# Minibinder mutations against replication-associated protein A

The target is replication-associated protein A from Miscanthus streak virus.

Target sequence: MRAPASSAASNRPGPSNHPTPRWNSKQFFLTYPHCNLTPSELMKELFSRLTEKIPGYIKVSQEFHKDGDPHLHVLIQLNTKLCTRNPKFFDVQGFHPNIQPVRDAEKVFGYISKTNGDSDEMGELQLRIKKPEKPTRDQRMAMIIASSTNRNEYLSMVRKEFPFDWAIRLQQFEYSAAALFTEPPPVYQSPFPNEQIVCPPELVDIIDQEWNQVTTD

Starting binder sequence: SEQEEEDRQFAAEKALFKYIQEFQKFVKLADLMDDDMSEEVKRKYFARLREKQAAAEAHVREIDENGTEQLKKQAEVLKRAIAEADEILARQ

All structures and effects here come from comparing computed predictions of the complex, and none is measured.

## F17Y

Binder F17, in helix 1, rests against target F47, P55, M122 and G123. With tyrosine here, the candidate is predicted to bind more weakly, and F17 stays. The added hydroxyl may be hard to accommodate on this largely nonpolar patch, but the pose is too uncertain to tell.

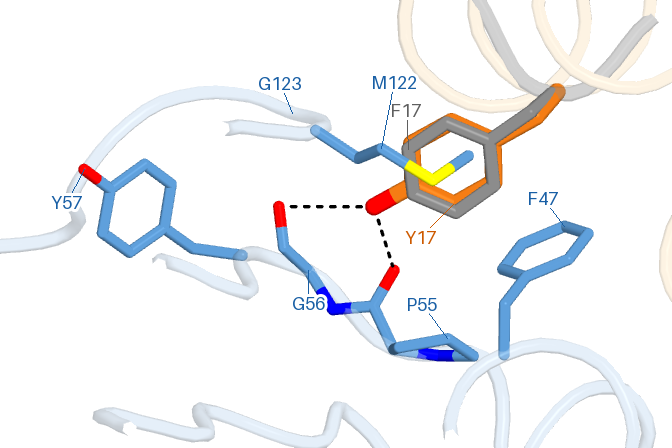
F17Y near target F47, P55, M122 and G123, with the old side chain overlaid in gray, the new one in orange and target residues in blue. Each close-up shows one of several predicted models, with close polar atoms joined by dashes; the text counts only contacts that most of the models share.

## F17V

Valine replaces the same ring with a small branched side chain. Predicted binding is about the same, and the mutation is not kept. This candidate also cannot be placed reliably, so its contacts offer no explanation.

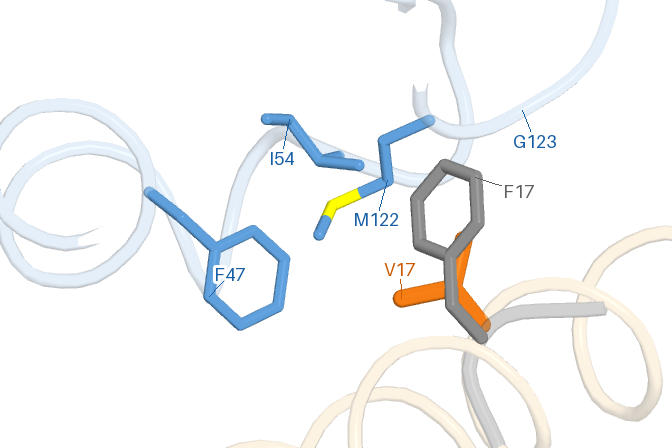
F17V, with the old binder overlaid, near target F47, I54, M122 and G123.

## F17W

Tryptophan offers the same patch a larger ring system. Predicted binding is essentially unchanged, so F17 remains. W17 reaches target T51 and I54 and hydrogen-bonds to the P55 backbone, while binder F10 loses touch with target M43 and M122. The gains and losses may cancel.

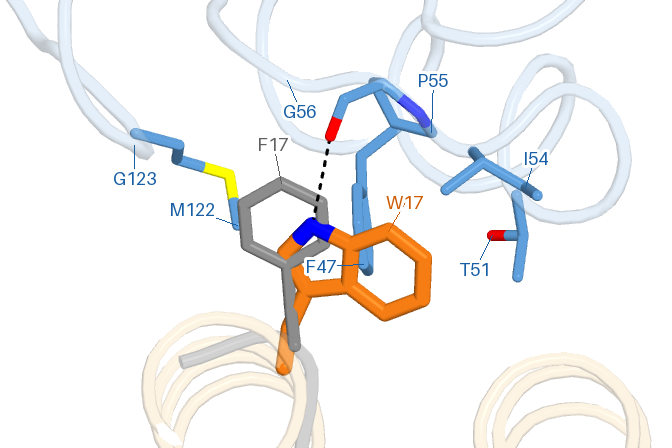
F17W among target F47, T51, I54, P55 and M122.

## E6Y

Binder E6, early in helix 1, forms a salt bridge with target K44. The tyrosine candidate is predicted to bind slightly more tightly and becomes the best design so far. Y6 lies against target E41 and K44, while binder E13 takes over the salt bridge. The ring probably adds packing without sacrificing charge pairing.

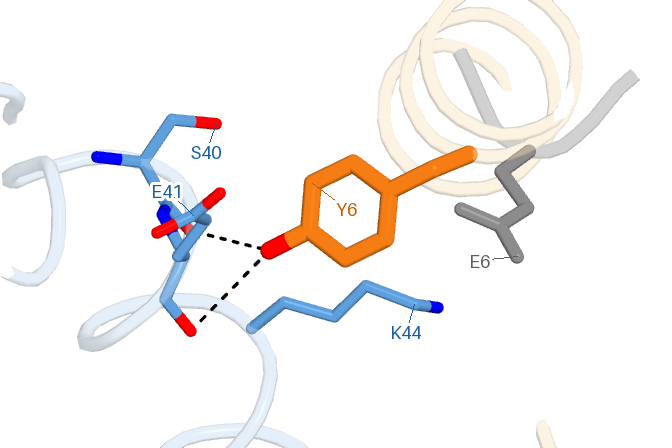
E6Y, with the old binder overlaid, beside target S40, E41 and K44.

## H59R

Binder H59, in helix 2, has no lasting contact with the target. Arginine here is predicted to boost binding and is carried forward with Y6. R59 makes no consistent contact either, so the interface does not explain the gain.

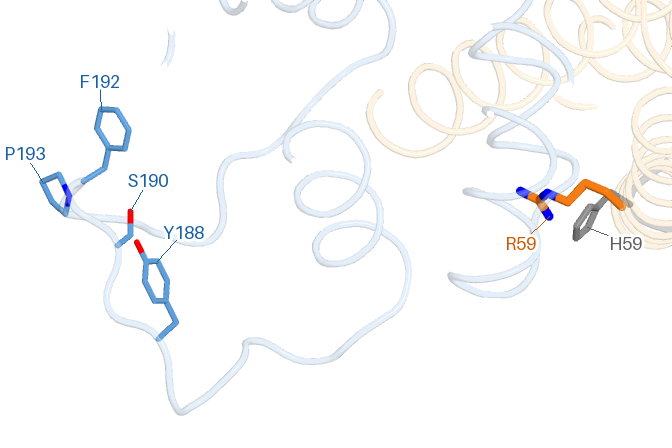
H59R with target Y188, S190, F192 and P193.

## E65A

Binder E65, also in helix 2, likewise lacks a regular target partner. With alanine, predicted binding is weaker, and E65 stays. A65 gains no partner, while binder V41 and K44 lose their packing against target M143 and S147, respectively. Any effect is probably indirect.

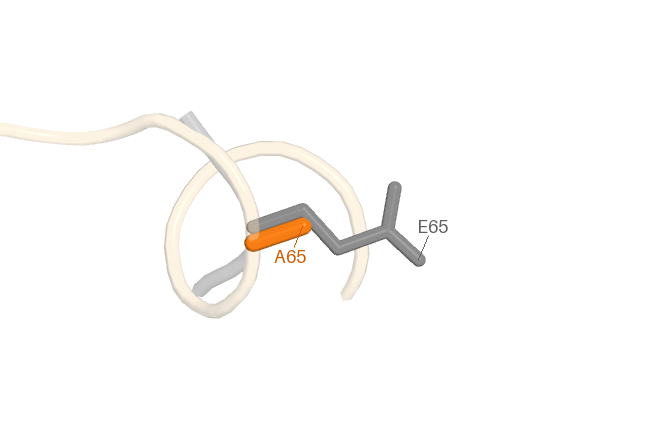
E65A, with no target residue near enough to draw.

## E40F

Binder E40, in helix 2, pairs its charge with target K160. Substituting phenylalanine is predicted to diminish binding, and the mutation is dropped. F40 leans on target M157 and K160, and binder V41 and K44 again lose packing contacts. Nonpolar contact seems a poor exchange for this salt bridge.

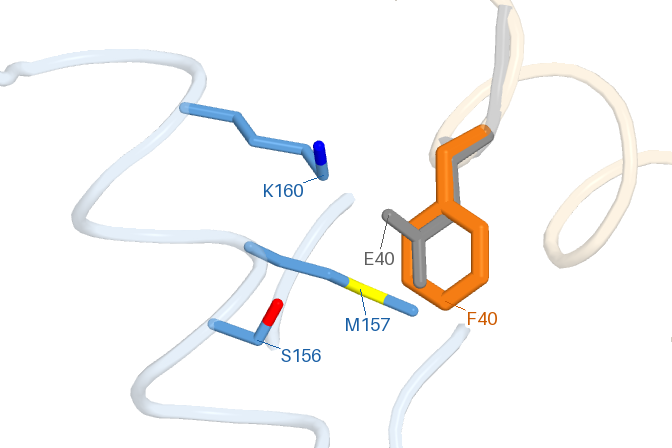
E40F beside target S156, M157 and K160.

## Y6S

In the best design so far, binder Y6 lies along target K44. The serine candidate is predicted to bind more weakly, so Y6 is retained. S6 hydrogen-bonds to that lysine, but the ring's packing and the salt bridge from binder E13 both disappear. A small polar contact apparently cannot replace them.

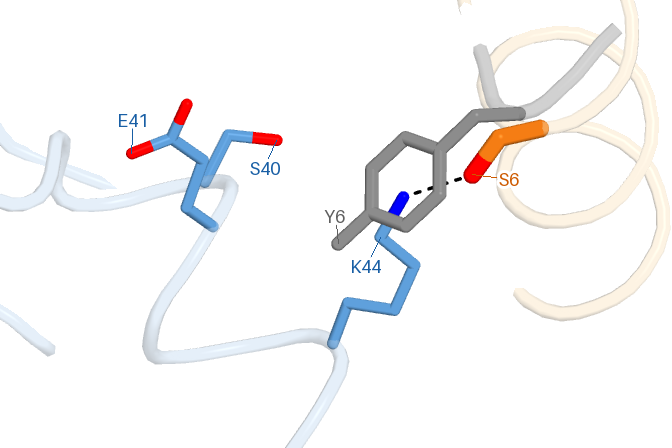
Y6S beside target S40, E41 and K44.

## Q21H

Binder Q21, in helix 1, hydrogen-bonds to the backbone of target G56. Predicted binding is weaker with histidine, which is not kept. H21 touches target E124 instead, suggesting that its stiffer ring cannot reproduce the glutamine's hydrogen-bond geometry.

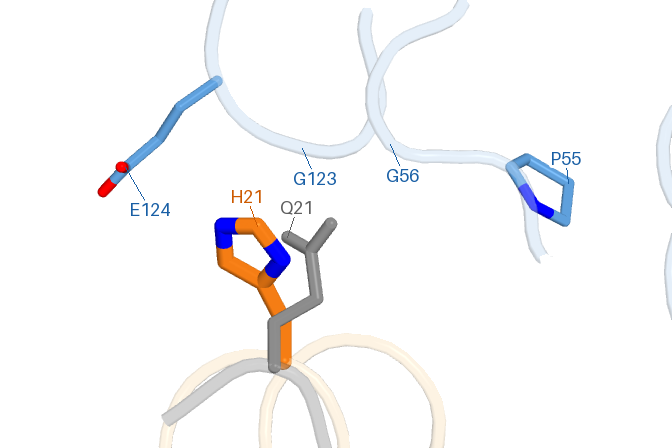
Q21H near target P55, G56, G123 and E124.

## D34Y

Binder D34, in the loop after helix 1, touches target P135. Tyrosine is predicted to boost binding slightly and joins Y6 and R59 in the best design so far. Y34 has no persistent target partner, leaving this small gain unexplained.

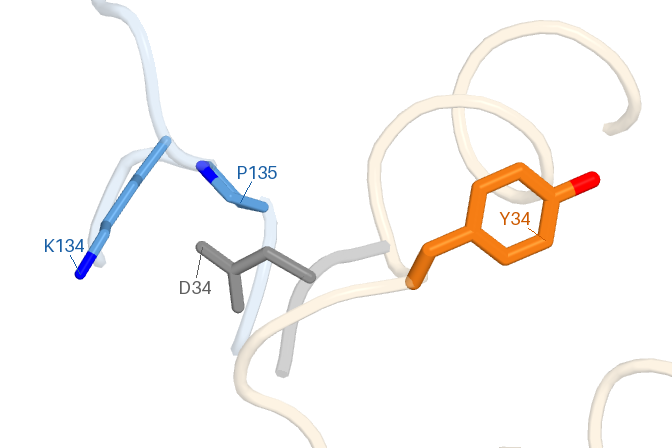
D34Y near target K134 and P135.

## Y6E

Binder Y6, now against target E41 and K44, reverts to its original glutamate. The candidate is predicted to bind more weakly and is set aside. E6 only grazes target K44, which pairs with binder D7 in place of E13. As with the earlier mutations here, the result suggests that the ring's packing matters.

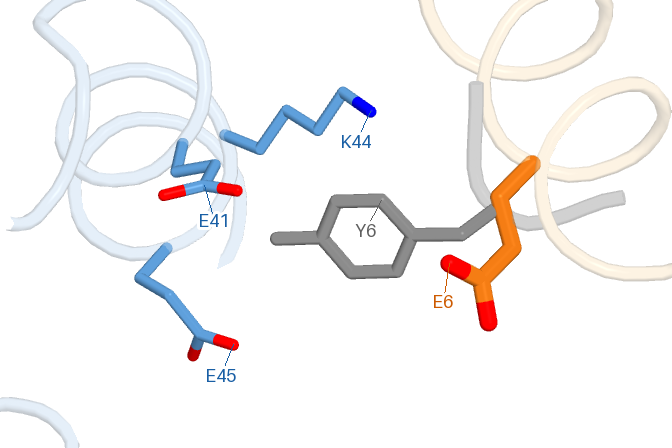
Y6E beside target E41, K44 and E45.

## L29W

Binder L29, late in helix 1, nestles against target Q139, A142 and M143. Tryptophan is predicted to diminish binding, so leucine stays. W29 contacts target A142 and A146, while binder Y45 loses target M143 and A146, and binder K44 loses its salt bridge to target E153. The bulky ring may crowd the neighboring binder helix out of position.

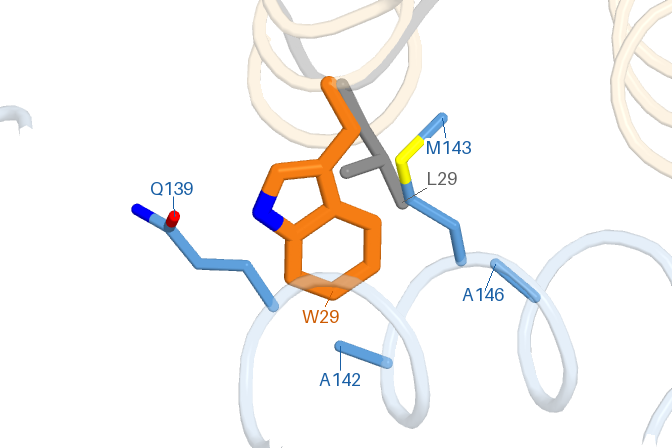
L29W against target Q139, A142, M143 and A146.

## E13V

Binder E13, in helix 1, supplies the salt bridge to target K44. With valine, predicted binding is far weaker, and E13 is retained. V13 touches target F47, and binder D7 picks up the lysine, but binder Q21 and K25 lose their polar links to target G56 and E124, respectively. The large effect may reflect disruption along the helix as well as the lost charge.

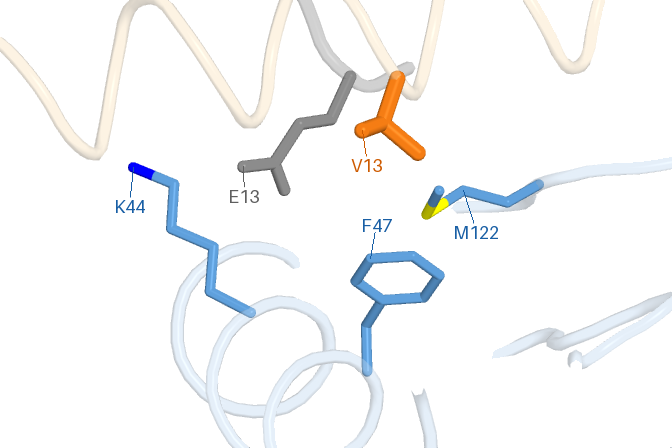
E13V near target K44, F47 and M122.

## Y6K

Lysine replaces binder Y6, whose ring meets target E41 and K44. This candidate is predicted to bind far more weakly and is discarded. K6 makes only glancing contact with target K44, the salt bridge from binder E13 is lost, and binder F10 leaves target M43. Repulsion between the lysines may compound the loss of the ring.

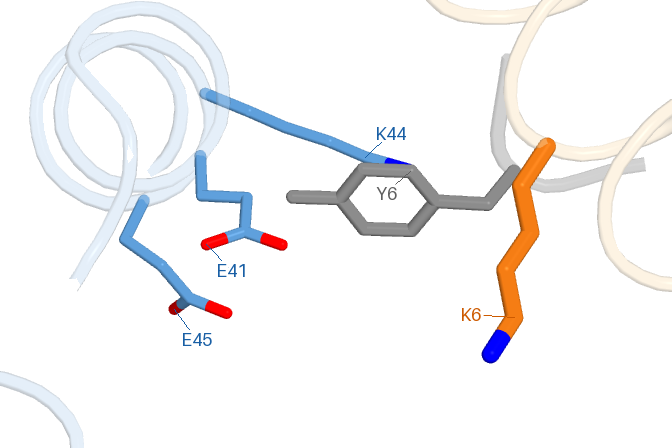
Y6K beside target E41, K44 and E45.

## E6Y + H59R + D34Y

The best design overall carries E6Y + H59R + D34Y. It is predicted to bind far more tightly than the starting binder, with moderate confidence in the modelled interface.

Final binder sequence: SEQEEYDRQFAAEKALFKYIQEFQKFVKLADLMYDDMSEEVKRKYFARLREKQAAAEARVREIDENGTEQLKKQAEVLKRAIAEADEILARQ

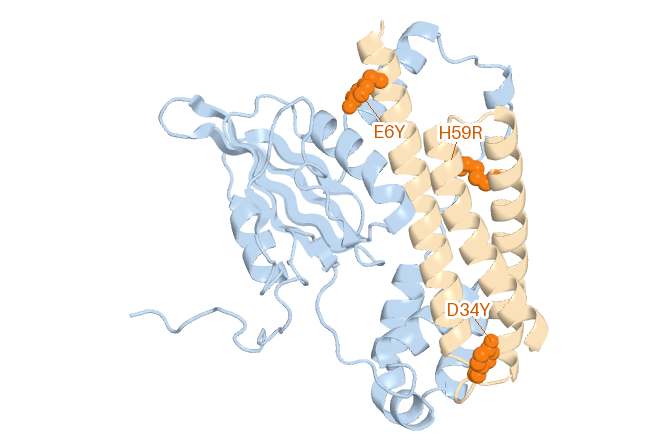
The final complex, with the target in pale blue, the binder in pale orange and the E6Y + H59R + D34Y side chains as orange spheres.

## What the target wants from a binder

The predictions favor an aromatic ring at binder position 6 and an acidic side chain at 13, together engaging target K44. They also favor glutamine at 21 for the target G56 backbone, leucine at 29 against target Q139, A142 and M143, and glutamate at 40 opposite target K160. At binder position 17, phenylalanine suffices, with no clear gain from valine or tryptophan. Binder R59, E65 and, slightly, Y34 are preferred for reasons that direct contacts do not reveal.

Binder F10, M37, V41 and Y45 supply further nonpolar packing, largely against target methionines, while binder K14, K25 and K44 pair with target D120, E124 and E153, respectively. These positions remain untested by mutation.

The predictions disfavor serine or glutamate at binder position 6, tyrosine at 17, histidine at 21, tryptophan at 29, phenylalanine at 40 and alanine at 65. Above all, they disfavor lysine at 6 and valine at 13, both of which remove a partner of target K44.